Engineer: The target is immunity protein Imm1 of a predicted polymorphic toxin system, from Actinokineospora auranticolor.

Target sequence: MPLLEEEFIAIDEIAQGVDLVAAVRELNDSGVKKPWAWVLASNWEELGEGEIRSSMMFGVNNDRGILAWRQGWEASVPTIGVGTEWTTVYLGGMYDSSAQPGSDVPIEIVYQAVEEYLATRERPTCVEWRRGEIAPRRR

Starting binder: SMNLIKRKIRFSFLLWTYMNLEEYLSEEDAEKVVDEVLDRLGDSGKTDEEIAEMILEVVKEKLSNYSEDIVEEVYDMLVHTVIFLLKKYN

In silico complex, binder last:
């Protein structure tokens, strides 16, 4: 439960025996009243030569969710993703953030993508990806 | 433990700067800022006001060559991250 209230989750620091996807699914199945999101990352601290930092933003909003990938400067969204505008999501259920256009997917795609990322530590292959947008800084 | 909380603060702040300020704030300077904040945070419970004042001092000192926009964004995010995670896990 405390894990789901974090905004940024390091895969390598998830306690043994914790099933993140099961916990997120349980939260969402109870019915959320606002879109929850998280940023998940691995290989963060000690990069080998030529390695590029990557992360996944994922979120839940009942039968829909969001899914986005970041590697270096390049943002990606699923080709099946919908939405033409930046939308508000709540990191850990509380901290305002933005989900990019094209990130809105069926909820089962979110669960599948997160499970794959946790297992492989690589960008999920369960969807096709296309170039997305990086949020402009707010003033 | 305080060591765990500090690791979470560091991870969260550095990932945030990577996502939001990569073109504007070097990774080296982001690390210097957060590492100094964590060093000054120590083990004792500071009030939220003491934490915010300490973070302001660090950010202004370490990022003195950056625009006020960057300084303000870094300050706001560090204050949020430190206070949130201390309250969550301390």
């Amino acid at each position: 439960m405390p894990l789901l209230e974090e905004e940024f989750i390091a895969i390598d620091e998830i306690a043994q025996g914790v099933d993140l996807v099961a916990a997120v699914r349980e939260l969402n199945d109870s019915g959320v009243k606002k879109p929850w999101a998280w940023v998940l990352a691995s290989n963060w601290e000690e990069l080998g030569e030529g390695e590029i930092r990557s992360s996944m933003m994922f979120g839940v909003n009942n039968d829909r969710g969001i899914l986005a990938w970041r590697q270096g400067w390049e943002a990606s969204v699923p080709t099946i993703g919908v939405g033409t505008e930046w939308t508000t999501v709540y990191l850990g259920g509380m901290y305002d953030s933005s989900a990019q256009p094209g990130s809105d997917v069926p909820i089962e795609i979110v669960y599948q993508a997160v499970e794959e990322y946790l297992a492989t530590r690589e960008r999920p292959t369960c969807v096709e990806w296309r170039r997305g947008e990086i949020a402009p800084r707010r003033r | 433990s305080m060591n765990l909380i500090k690791r979470k603060i560091r991870f969260s702040f550095l990932l945030w700067t990577y996502m939001n300020l990569e073109e504007y704030l070097s990774e080296e300077d982001a690390e210097k800022v957060v590492d100094e904040v964590l060093d000054r945070l120590g083990d004792s419970g500071k009030t939220d006001e003491e934490i915010a004042e300490m973070i302001l001092e660090v950010v202004k000192e370490k990022l003195s060559n950056y625009s006020e926009d960057i300084v303000e964004e870094v300050y706001d995010m560090l204050v949020h991250t430190v206070i949130f995670l201390l309250k969550k896990y301390n």

Analyst: All structures and outcomes here are computed, so they reflect predicted interfaces and no measured affinities.

Engineer: What does F11Y+Y18I do in the binder's first helix?

Analyst: It ranks worse than the starting sequence. Binder Phe11 lies against target Phe8, Ile9, Ala10, Ala41 and Trp44, while binder Tyr18 hydrogen-bonds to the target backbone. A hydroxyl may suit that nonpolar patch poorly, and isoleucine lacks tyrosine's ring and reach, but the variant has no reliable pose and neither mutation is isolated.

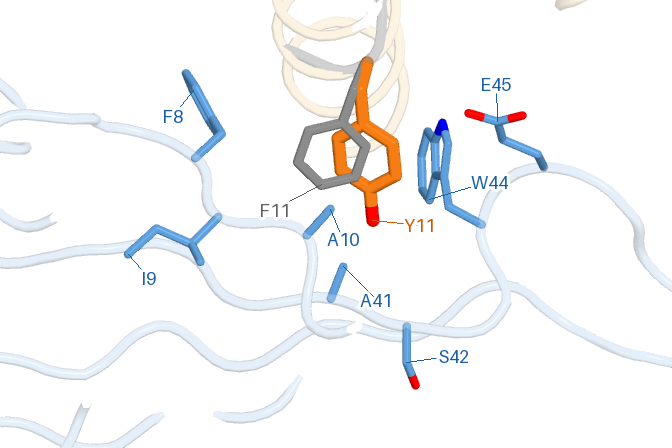
F11Y overlaid on the earlier pose near target Phe8, Ala41 and Trp44, with the old side chain gray, the new one orange and target residues blue. The close-ups each come from a single predicted structure, whose polar contacts are dashed; only those that persist from model to model count as bonds in the text.

Engineer: And E73N, in helix 4?

Analyst: Predicted affinity is lower than for the parent sequence. Binder Glu73 forms a salt bridge with target Arg137, whereas neutral asparagine only grazes target Arg139. The bridge from binder Lys88 to target Glu5 also disappears, so lost charge pairing is a plausible cause.

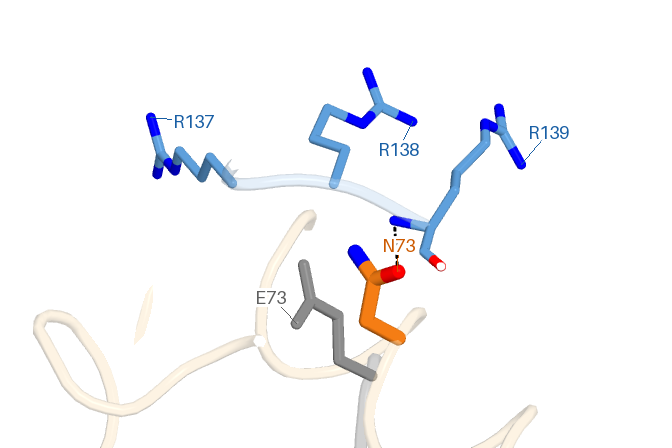
E73N beside target Arg137, Arg138 and Arg139.

Engineer: What about Y18F?

Analyst: It scores about level with the parent sequence. Phenylalanine keeps the packing against target Trp44, Arg53, Arg70 and Gly72, and the main-chain hydrogen bond to Arg70. The hydroxyl's bonds to the backbone of target Arg53 and Gly72 are gone, which suggests they add little.

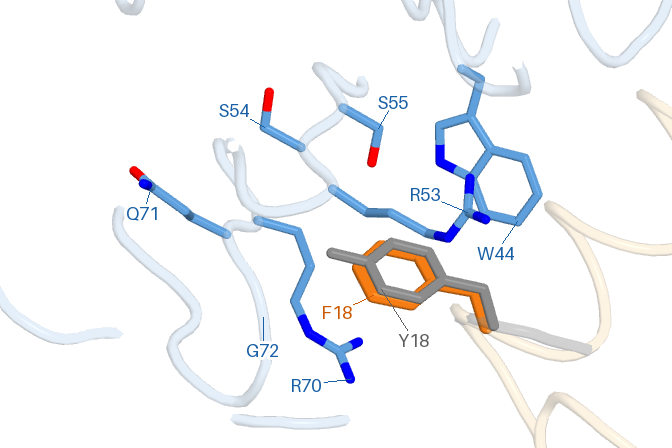
Y18F among target Trp44, Arg53, Arg70 and Gly72.

Engineer: How does Y89E fare, near the binder's C-terminus?

Analyst: This variant is expected to be a much weaker binder. Binder Tyr89 rests on target Pro2 and Glu6 and hydrogen-bonds to the latter. No dependable pose emerges, but glutamate would remove the ring and probably repel that acidic neighbour.

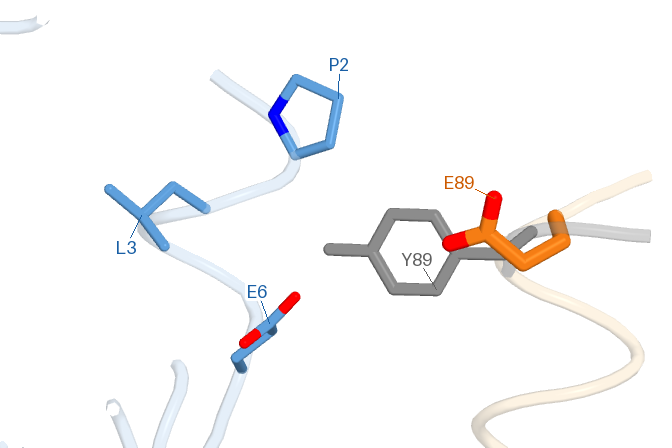
Y89E overlaid on the earlier pose near target Pro2, Leu3 and Glu6.

Engineer: And E27D+Y89H?

Analyst: The pair scores below the parent sequence. In helix 2, binder Asp27 preserves the salt bridge to target Arg53, while binder His89 hardly reaches target Glu6. Losing the tyrosine's packing and hydrogen bond seems the likelier cause, though the shorter acid could contribute.

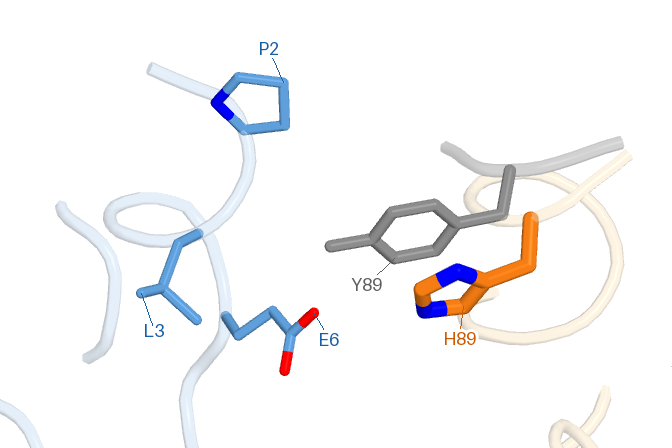
Y89H beside target Pro2, Leu3 and Glu6.

Engineer: What happens with F84M, in helix 4?

Analyst: Predicted affinity is much higher, and this becomes the parent sequence. The old ring only brushes target Glu5, and methionine only brushes target Glu5 and Glu7. Binder Leu85 gains packing on target Glu6, while binder Lys88 loses it on target Pro2. A flexible side chain may let the helix settle, but these contacts don't explain so large a gain.

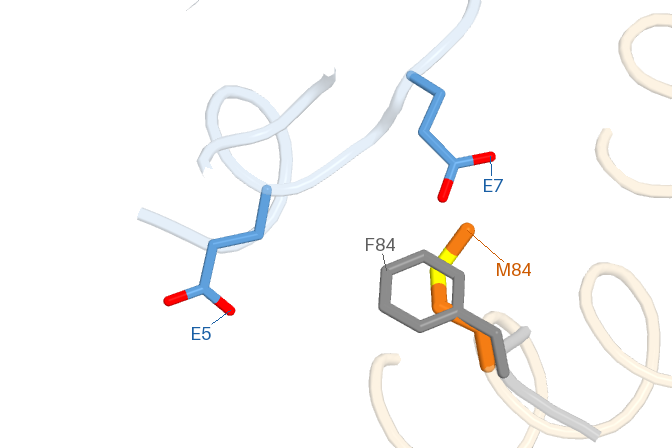
F84M near target Glu5 and Glu7.

Engineer: What about L4V+L15F, in helix 1?

Analyst: It ranks far worse than the parent sequence. Binder Leu4 scarcely meets target Glu13, whereas binder Leu15 nestles among target Phe8, Val39 and Trp44. The variant cannot be placed with confidence, so crowding at position 15 is only a suspicion.

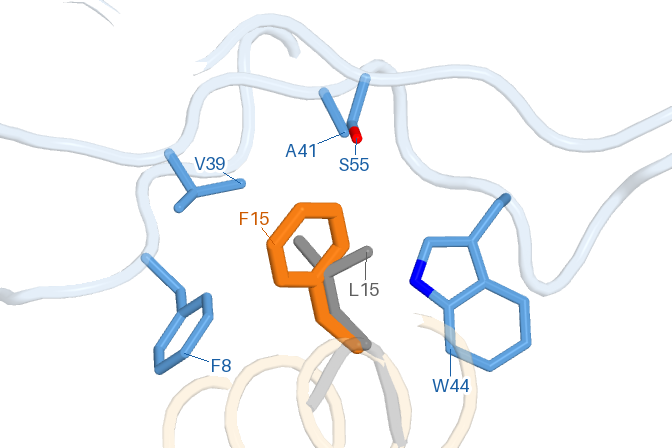
L15F from the double variant, overlaid on the earlier pose near target Phe8, Val39 and Trp44.

Engineer: And L15F alone?

Analyst: It also scores far below the parent sequence, again without a trustworthy pose. This mutation is therefore enough to do the damage. Both side chains are hydrophobic, so the likely problem is fitting a larger, rigid ring into a space that suits leucine.

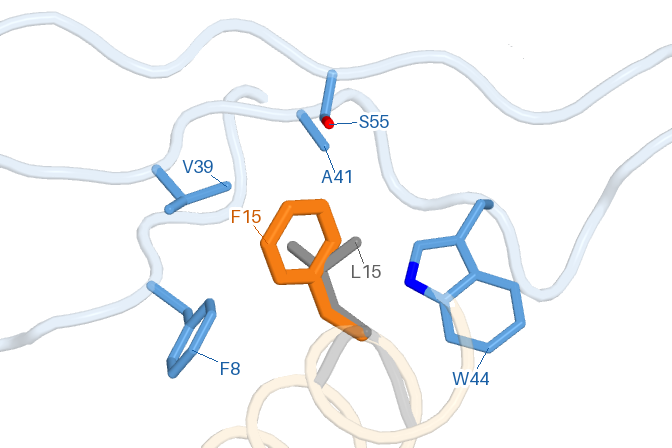
L15F overlaid on the earlier pose among target Phe8, Val39, Ala41 and Trp44.

Engineer: What does E23K do in the loop after helix 1?

Analyst: Predicted affinity is essentially unchanged, and the mutation isn't kept. Glutamate and lysine both lean on target Trp73, so charge seems unimportant for that contact.

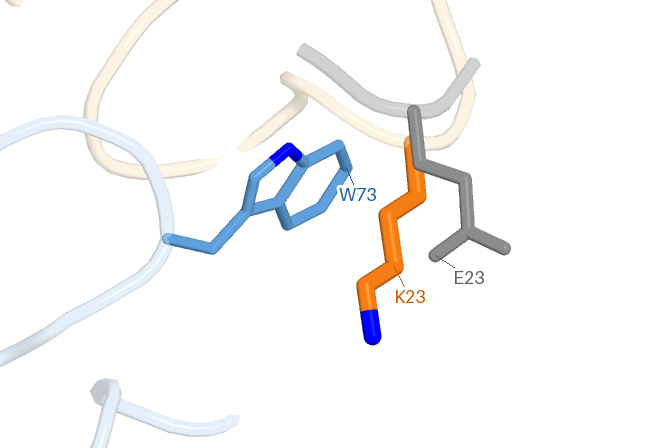
E23K beside target Trp73.

Engineer: And next door, E22M?

Analyst: That is expected to be a stronger binder, and it is carried forward. In the parent sequence, binder Glu22 touches and hydrogen-bonds to target Trp73. Methionine gives up the bond but covers both target Gly72 and Trp73, and binder Leu15 gains contact with target Ala41. A nonpolar chain may suit this aromatic surface better than a carboxylate.

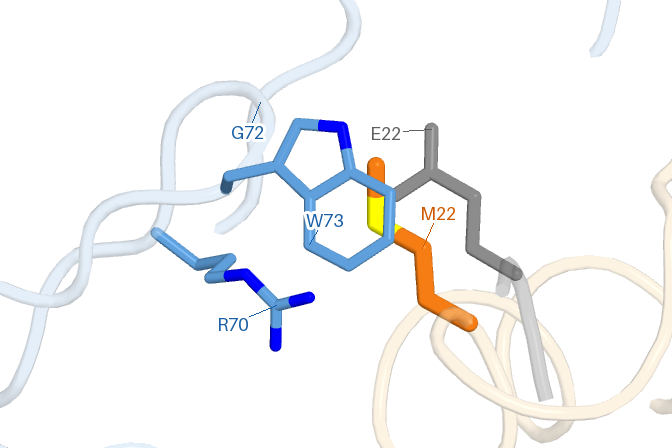
E22M near target Arg70, Gly72 and Trp73.

Engineer: How about K60E, in helix 3?

Analyst: It ranks about the same, so the parent sequence stays. Neither residue makes lasting contact with the target. Binder Leu15 loses its contact with target Ala41 at no evident cost.

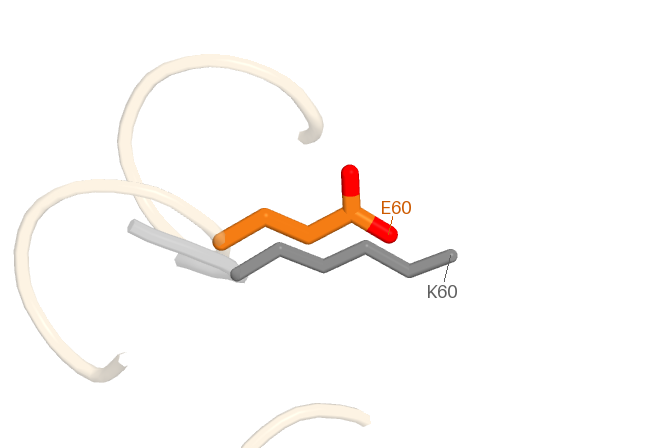
K60E, with no target residue close enough to draw.

Engineer: What comes of F11V?

Analyst: Predicted affinity is far lower. Binder Phe11 spans target Phe8, Ile9, Ala10, Ala41 and Asn43, but valine reaches only target Phe8 and Glu45. The pose shifts, and binder Ser12, Leu14 and Leu15 each lose a packing contact. New salt bridges form, yet apparently cannot replace a large ring on this patch.

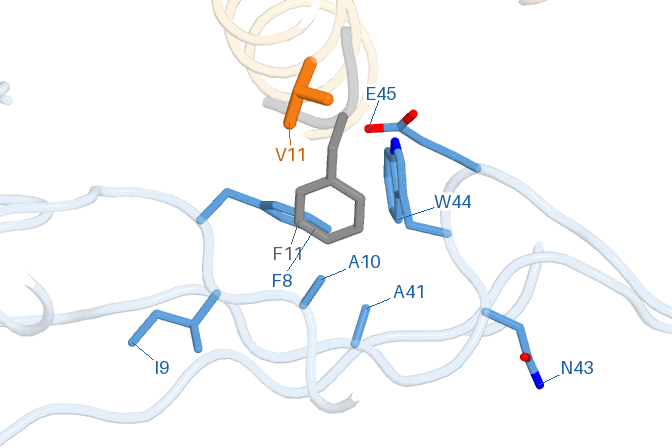
F11V near target Phe8, Ile9, Ala10, Ala41 and Glu45.

Engineer: And E23N+M77F?

Analyst: The variant scores on a par with the parent sequence and isn't adopted. Binder Phe77, in helix 4, sits against target Phe8 and Tyr95 as methionine does. Binder Asn23 almost loses target Trp73, and binder Met22 loses target Gly72. The mutations could be neutral or could offset each other.

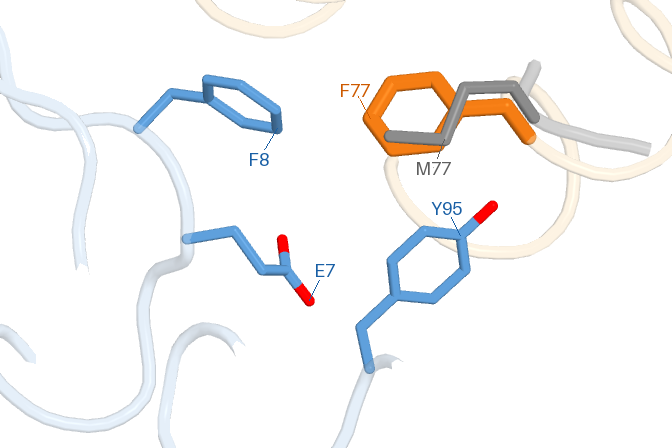
M77F beside target Glu7, Phe8 and Tyr95.

Engineer: What about M19W+M77F?

Analyst: This pair ranks better and becomes the parent sequence. Binder Met19, in helix 1, contacts target Val39 and Arg70. Tryptophan keeps those, adds target Met56, Met57, Ala68 and Trp69, and hydrogen-bonds to target Ser55. Binder Phe77 retains the packing at its position and adds a main-chain hydrogen bond to target Tyr95. The indole's broader coverage of the target's strands plausibly helps, but no variant isolates it.

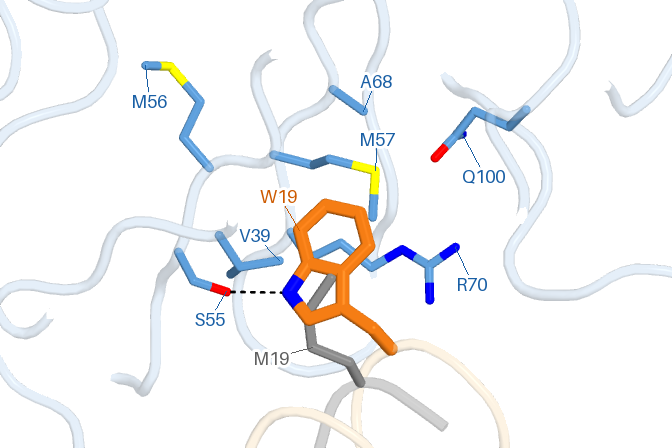
M19W among target Val39, Ser55, Met57, Ala68 and Arg70.

Engineer: How does K8H+S12K do, in helix 1?

Analyst: It is expected to be a far weaker binder. Binder Lys8 forms salt bridges with target Glu6 and Glu13, while histidine merely skims Glu13. Binder Lys12 keeps serine's contact with target Phe8 and pairs with target Glu6 and Glu7, but binder Phe77 loses target Phe8 and Tyr95. The new bridges seem not to repay those losses, and either mutation could be responsible.

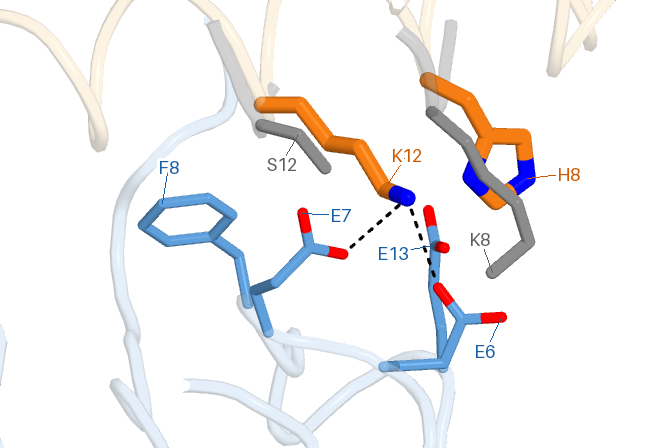
K8H+S12K near target Glu6, Glu7, Phe8 and Glu13.

Engineer: And E23K+F77M?

Analyst: It scores far below the parent sequence. The pose shifts, with binder position 23 moving from target Ile134 to Trp86, Ser98 and Pro136. Binder Met77 keeps only a glancing contact with target Tyr95, and binder Arg7 and Lys8 each lose a salt bridge. Lys23 and Met77 are tolerated in an earlier binder, so the penalty probably depends on the surrounding sequence.

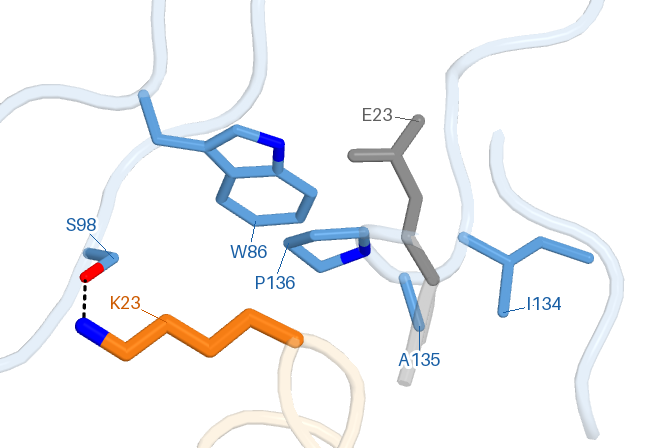
E23K near target Trp86, Ser98, Ile134 and Pro136, with the old binder overlaid on the new pose.

Engineer: Which design is best overall?

Analyst: The one carrying M19W+E22M+M77F+F84M, which ranks far better than the start and has a confidently predicted interface.

Final sequence: SMNLIKRKIRFSFLLWTYWNLMEYLSEEDAEKVVDEVLDRLGDSGKTDEEIAEMILEVVKEKLSNYSEDIVEEVYDFLVHTVIMLLKKYN

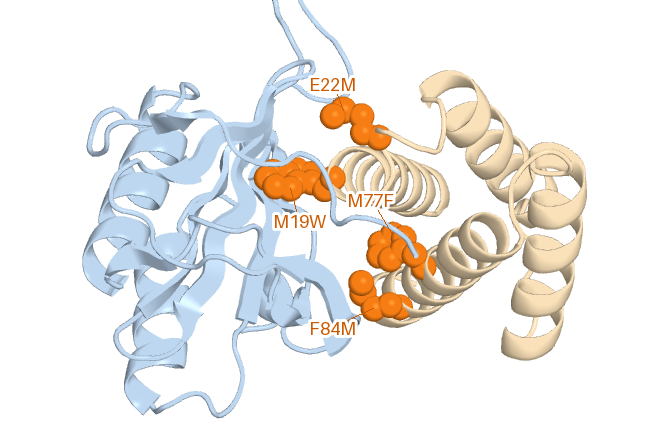
The final complex, with the target pale blue, the binder pale orange and side chains that differ from the start as orange spheres.

Engineer: What does this target want from a binder?

Analyst: The predictions favor a closely fitted hydrophobic face on helix 1, with binder Phe11 and Leu15 against target Phe8 and Trp44, and a ring at binder position 18 whose hydroxyl appears optional. They also favor binder Trp19 together with Phe77, and methionine at 22 and 84, the latter for unclear reasons. Around that core, binder Arg7, Lys8 and Tyr89 meet target glutamates, while binder Glu27 and Glu73 meet target arginines.

On the binder, the predictions argue against shrinking Phe11, putting a ring at 15, neutralizing Glu73, placing an acid at 89, or combining His8 with Lys12. Extra salt bridges don't rescue the variants that lose core packing.